Researcher: How does a nanobody hold a helical surface where greasy side chains lie among charged ones? It has to cover the former without stranding the latter away from water. Our target is a DUF4351 domain-containing protein from Archangiaceae.

Target sequence: MRSYGEELIEQGRQQGLEQGLVRGREEGLARGRAESLLRILALRGIHVEEGARQRILDCTDVDTLDGWFDRALQATTLSEVLDGGAHASRRKDS

Starting nanobody: QVQLQESGGGLVQAGGSLRLSCAASGSISSIEVAGWYRQAPGKQREFVAISSSRVASYAGSVKGRFTISRDNAKNTVYLQMNSLEPEDTAVYYCNVLIDLDLYWGQGTQVTVSA

Modeller: Every structure and binding change here is computed, not measured in the lab. Numbering runs sequentially along each chain, without an antibody scheme. The site has a hydrophobic patch of target residues I40, L43, F69 and L73, bordered by charges including R39 and D70.

Researcher: The first step changes the binder's V to L at position 33, R to K at position 54 and S to Y at position 57. How does that alter the interaction?

Modeller: The predicted interaction is greatly diminished. V33 in CDR1 sits against target I40 and F69. In CDR2, R54 forms a salt bridge with target D70, and S57 hydrogen-bonds to the target's L73 backbone. The variant has no reliable placement, and no single substitution can be blamed. We keep the starting design.

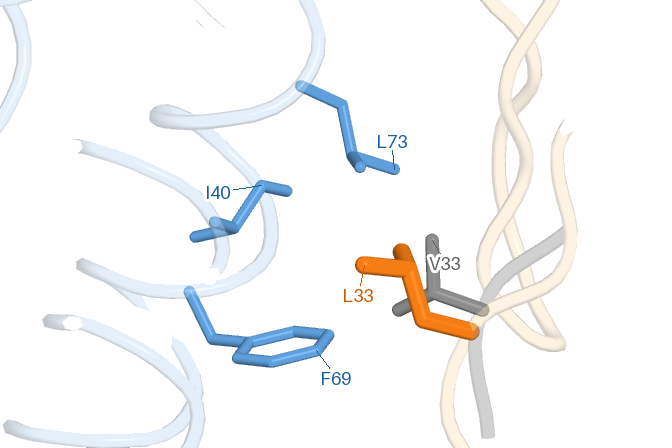
V to L at position 33 near target I40, F69 and L73, with the old side chain gray, the new one orange and target residues blue. Each close-up shows one of several predicted models, with close polar atoms joined by dashes; the text follows the consensus of the predictions, so the two can differ.

Researcher: Would L to P at position 97 strengthen the grip?

Modeller: No, the predicted grip weakens. L97 in CDR3 rests on target I40, while the variant's position is uncertain. Proline shortens the side chain and constrains the backbone, and either could disturb that packing.

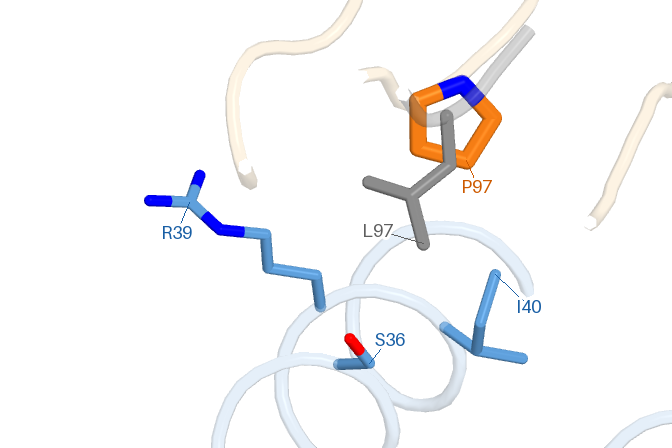
L to P at position 97, overlaid on the earlier pose, near target S36, R39 and I40.

Researcher: Does L to H at position 100 weaken or strengthen binding?

Modeller: It strengthens predicted binding and becomes the best design so far. L100 in CDR3 lies against target E35 and S36, with a backbone hydrogen bond to R39. Histidine instead rests on target G32 and hydrogen-bonds to its backbone and to S36, so a polar ring seems to suit this spot. Elsewhere, framework Y37 gains a hydrogen bond to the target's L43 backbone, and binder L97 reaches target F69.

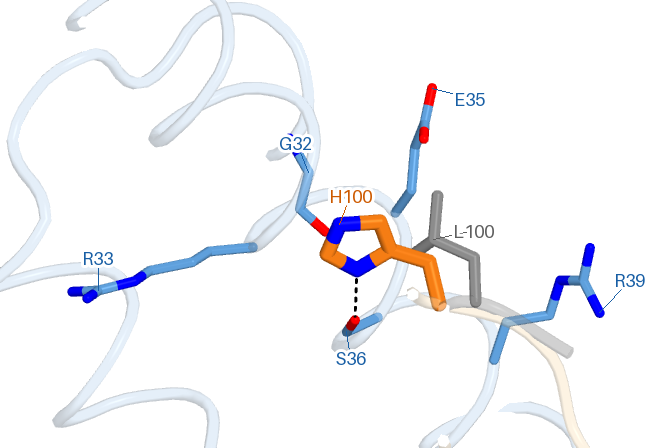
L to H at position 100 near target G32, E35, S36 and R39.

Researcher: What happens to predicted affinity with V to Q at position 33?

Modeller: It falls sharply, leaving no dependable pose. V33 now nestles among target I40, F69 and L73. Glutamine is longer, and its amide would probably lack hydrogen-bond partners there. Valine stays.

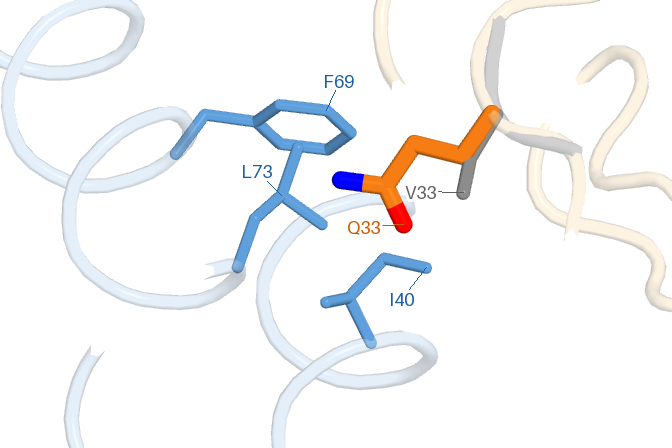
V to Q at position 33, overlaid on the earlier pose, near target I40, F69 and L73.

Researcher: With V to A at position 55, is this a better binder than the best design so far?

Modeller: No, it is predicted to be poorer. V55 in CDR2 covers target L73, whereas alanine only grazes Q74. Binder R54 also stops packing against target D70. Alanine is probably too small to cover this edge of the patch.

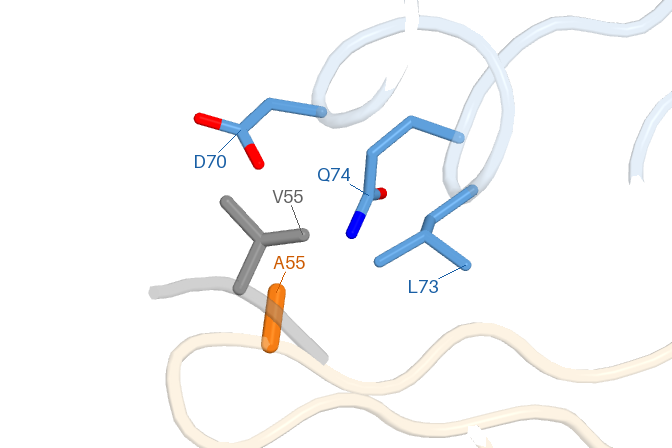
V to A at position 55 near target D70, L73 and Q74.

Researcher: Does R to Y at position 54 strengthen the hold?

Modeller: No, modelled binding gets weaker. Arginine both lies against target D70 and pairs with its charge, while tyrosine finds no lasting contact. Binder I50 gains packing on target I40, but binder E32 loses its hydrogen bond to target S36. The missing salt bridge is a likely cause.

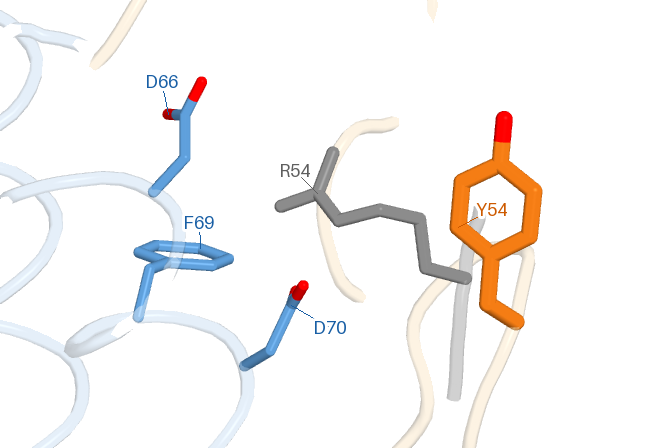
R to Y at position 54 near target D66, F69 and D70.

Researcher: How does H to G at position 100 alter the interaction?

Modeller: The computed interaction is diminished. Glycine makes a backbone hydrogen bond to target R39 but gives up histidine's contacts with G32 and S36. The bond from binder Y37 to target L43 goes too. This suggests the histidine side chain itself contributes, and we keep it.

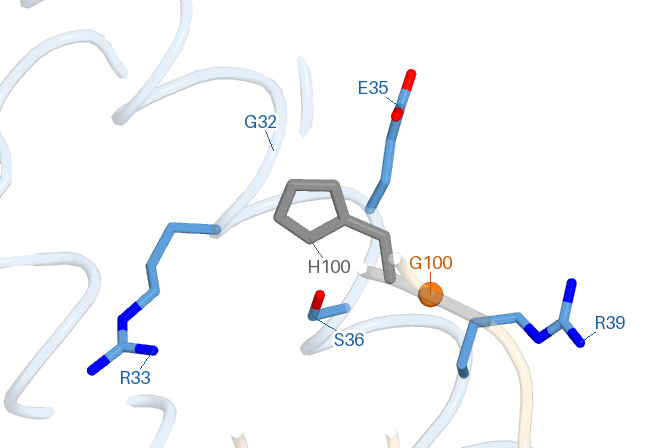
H to G at position 100 near target G32, S36 and R39.

Researcher: Would S to R at position 52 tighten the grip?

Modeller: No, it is expected to loosen it. S52 in CDR2 just brushes target D70 and L73. Arginine forms salt bridges with target D66 and D70 and packs against F69 and L73, but approaches the target's positive R33. Meanwhile binder R54 loses D70, and Y37 loses its hydrogen bond. Repulsion and competition for D70 may outweigh the new contacts.

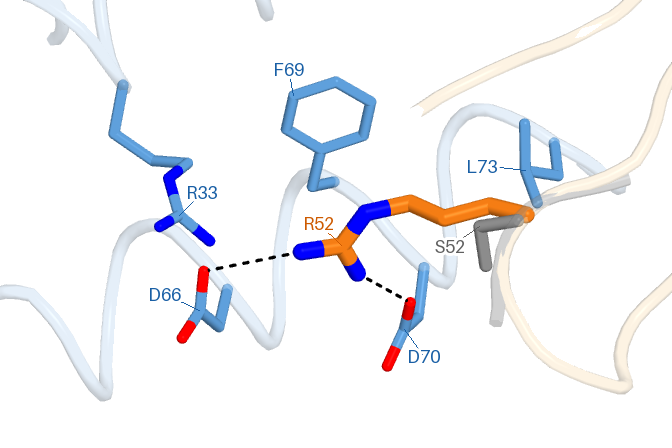
S to R at position 52 near target R33, D66, F69, D70 and L73.

Researcher: Take E to S at position 32, S to I at position 57 and H to Q at position 100 together. Weaker or stronger?

Modeller: Much weaker in the prediction, with no settled pose. Binder E32 in CDR1 and H100 both hydrogen-bond to target S36, and binder S57 to the target's L73 backbone. Disturbing several polar contacts at once may be too much, though their shares cannot be separated.

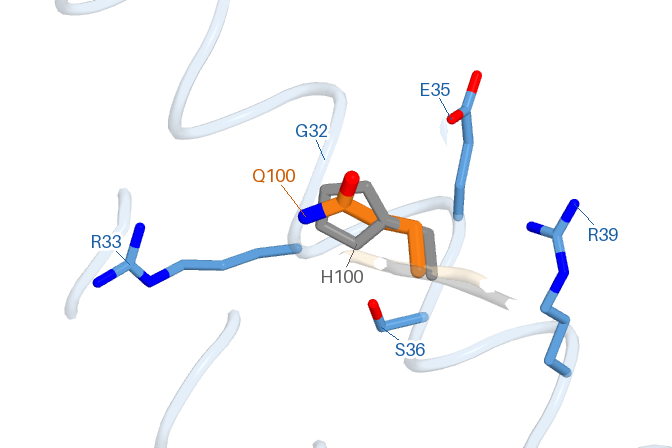
H to Q at position 100 near target G32, S36 and R39.

Researcher: Describe the change in predicted affinity from S to N at position 57.

Modeller: It rises, and N57 is carried forward. Like serine, asparagine hydrogen-bonds to the target's L73 backbone and leans on Q74. Its amide may offer better geometry, but the unchanged contacts do not explain the gain.

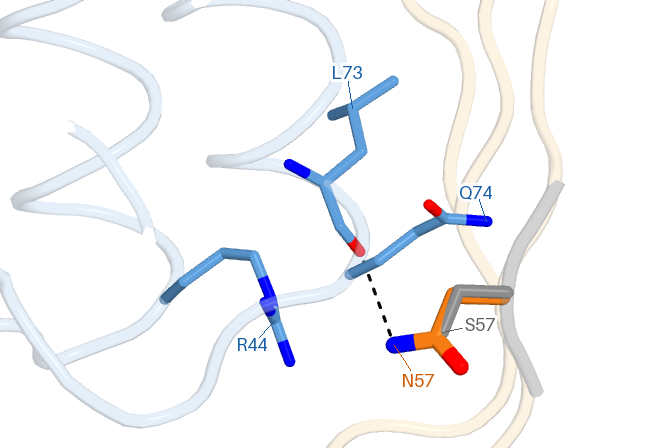
S to N at position 57 near target R44, L73 and Q74.

Researcher: Does V to I at position 55 make a better binder than the best design so far?

Modeller: No, they are predicted to be on par. Valine now touches target L73 and Q74, and isoleucine's extra carbon adds D70. Valine apparently covers enough already, and it stays for this step.

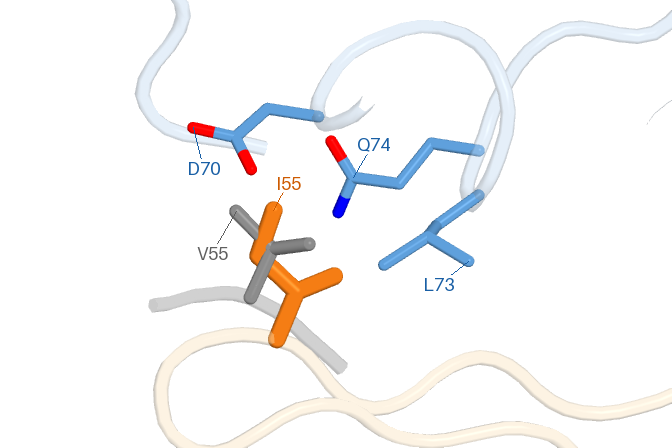
V to I at position 55 near target D70, L73 and Q74.

Researcher: Do S to T at position 51, V to P at position 55 and L to I at position 97 strengthen the hold?

Modeller: No, predicted binding gets far weaker, and the placement is unreliable. S51 in CDR2 only skims target L73, V55 covers L73 and Q74, and L97 meets target S36, I40 and F69. Proline could distort CDR2, or the new branching could crowd either loop, but the cause is unresolved.

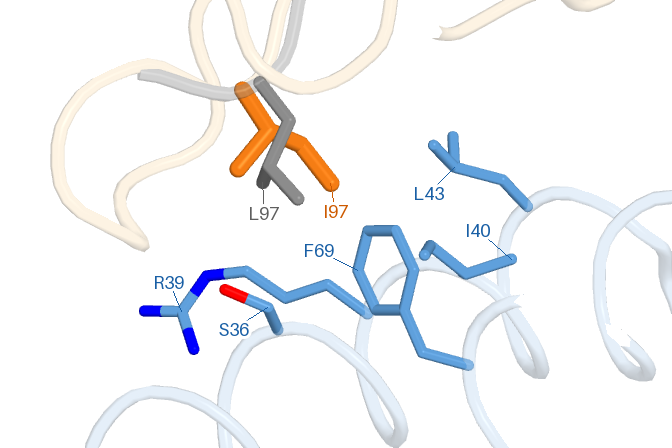
L to I at position 97 near target S36, I40 and F69.

Researcher: How does L to D at position 102 alter the interaction?

Modeller: The modelled interaction is diminished. L102 in CDR3 packs against target L43, and aspartate trades that for a salt bridge with R39. A charge pair must pay for shedding water, so it plausibly returns less than the hydrophobic contact. Leucine stays.

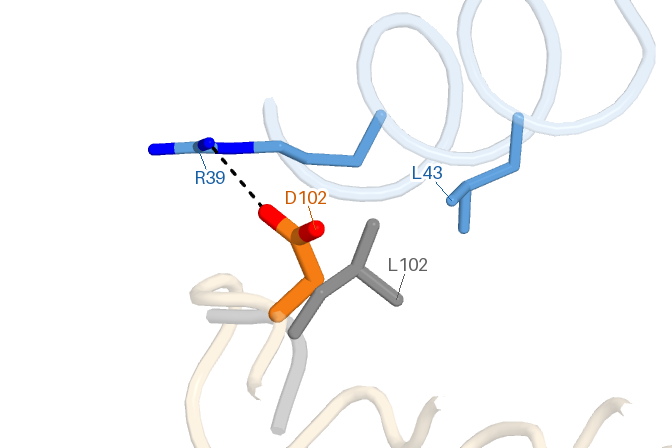
L to D at position 102 near target R39 and L43.

Researcher: Would V to T at position 33, V to I at position 55 and I to V at position 98 strengthen the grip?

Modeller: Yes, predicted binding strengthens, and all three enter the best design so far. Threonine, shaped much like valine, keeps target I40 and F69 but loses L73. I55 again adds target D70, while position 98 in CDR3 has no persistent contact with either side chain. Binder I50 leaves target R44. Isoleucine at 55 made little difference alone, which points to the other substitutions or the combination, but the contacts show no clear reason.

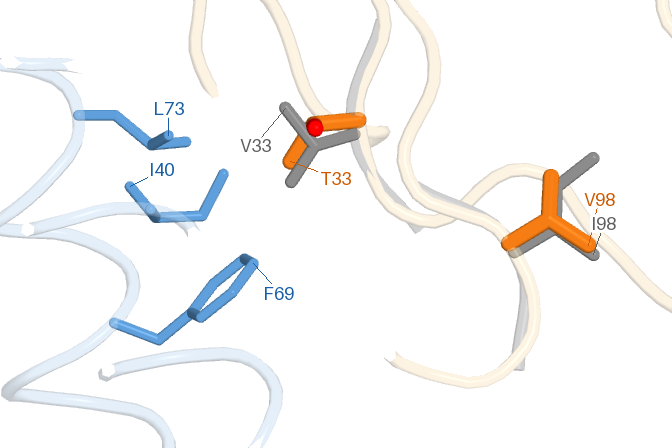
V to T at position 33 and I to V at position 98, with target I40, F69 and L73.

Researcher: Does A to T at position 56 weaken or strengthen binding?

Modeller: Neither; predicted binding is steady. This CDR2 position makes no regular target contact with either side chain, which probably explains its tolerance. Alanine stays.

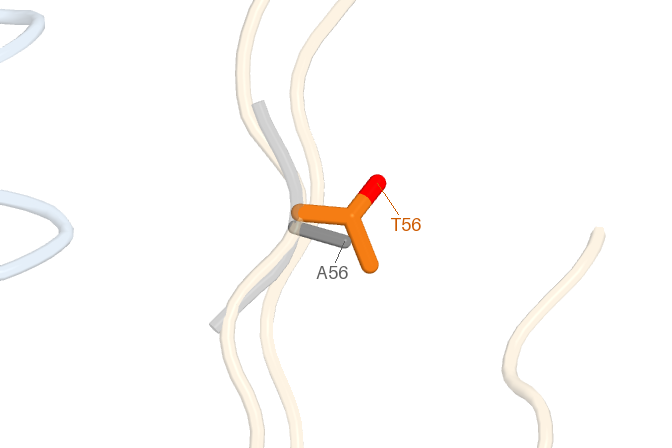
A to T at position 56, with no target residue close enough to draw.

Researcher: How does predicted affinity respond to T to P at position 33?

Modeller: It falls steeply. Threonine's packing on target I40 and F69 gives way to an uncertain pose. Proline is small, but it lacks a backbone NH and restricts the chain, so it may misshape CDR1.

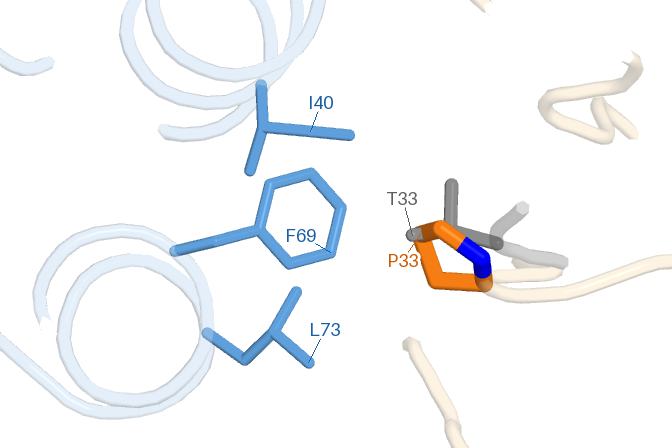
T to P at position 33 near target I40, F69 and L73.

Researcher: Is the binder with D to N at position 101 better than the best design so far?

Modeller: No, the two are predicted to be about equal. D101 in CDR3 forms a salt bridge with target R39, and asparagine replaces it with a hydrogen bond. A neutral polar partner seems sufficient here. We retain aspartate.

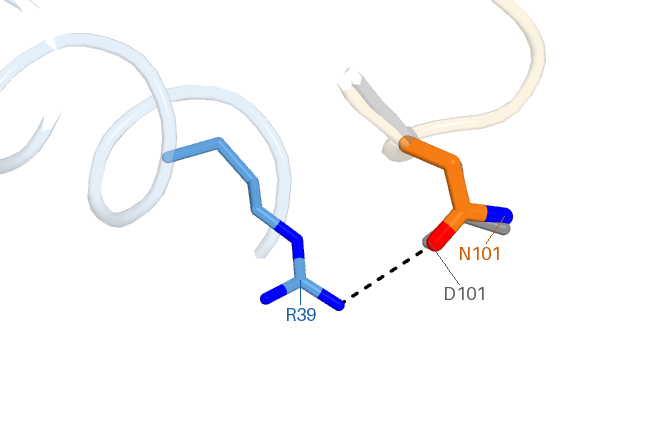
D to N at position 101 near target R39.

Researcher: Does R to E at position 54 strengthen the hold?

Modeller: No, computed binding gets much weaker, with no trustworthy pose. Arginine pairs with target D70, whereas glutamate would bring a negative charge toward D70 and nearby D66. Repulsion on top of a lost salt bridge could explain why it fares worse than tyrosine did.

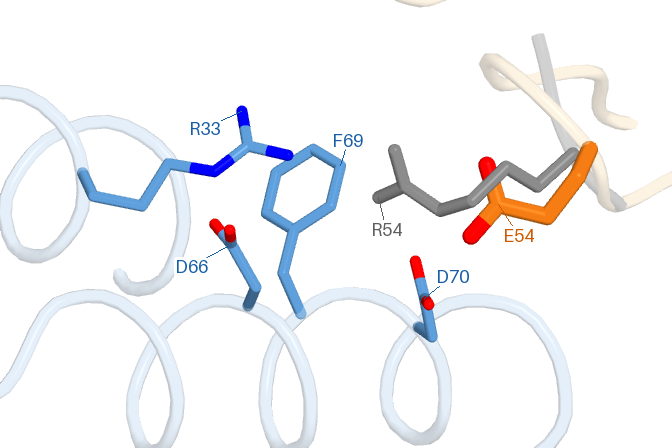
R to E at position 54, overlaid on the earlier pose, near target R33, D66, F69 and D70.

Researcher: Where does that leave the design?

Modeller: The overall best carries T33, I55, N57, V98 and H100. It is predicted to bind far better than the start, with a confidently modelled interface.

Final nanobody: QVQLQESGGGLVQAGGSLRLSCAASGSISSIETAGWYRQAPGKQREFVAISSSRIANYAGSVKGRFTISRDNAKNTVYLQMNSLEPEDTAVYYCNVLVDHDLYWGQGTQVTVSA

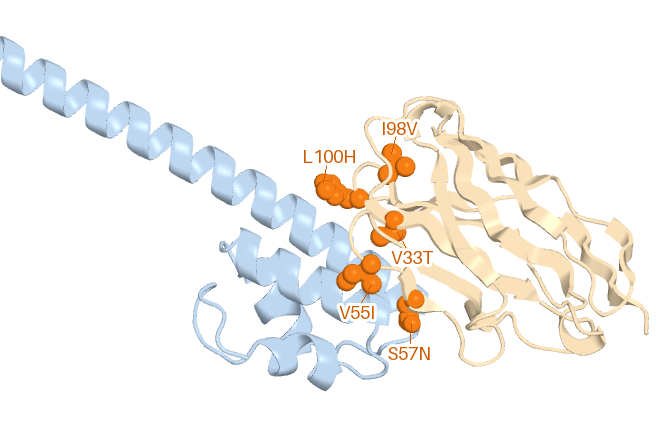
The final complex, with the target pale blue, the binder pale orange and side chains that differ from the start as orange spheres.

Researcher: What does this target want from a binder?

Modeller: The predictions favor close cover of its hydrophobic patch. That means compact threonine or valine at binder position 33 and leucine at 97 against target I40 and F69, and valine or isoleucine at 55, alongside I50, over target L73. Binder L102 and framework Y37 and W104 cover target L43.

Around the patch, they favor specific polar partners: binder H100 for target G32 and S36, N57 for the L73 backbone, R54 for D70, and aspartate or asparagine at 101 for R39. Binder E32 also bonds to S36, though it is never varied alone.

They disfavor proline at 33 or 97, glutamine at 33, shrinking 55 or 100, and a neutral ring or negative charge at 54. New salt bridges that displace existing contacts, as at 52 and 102, are also predicted to cost more than they return.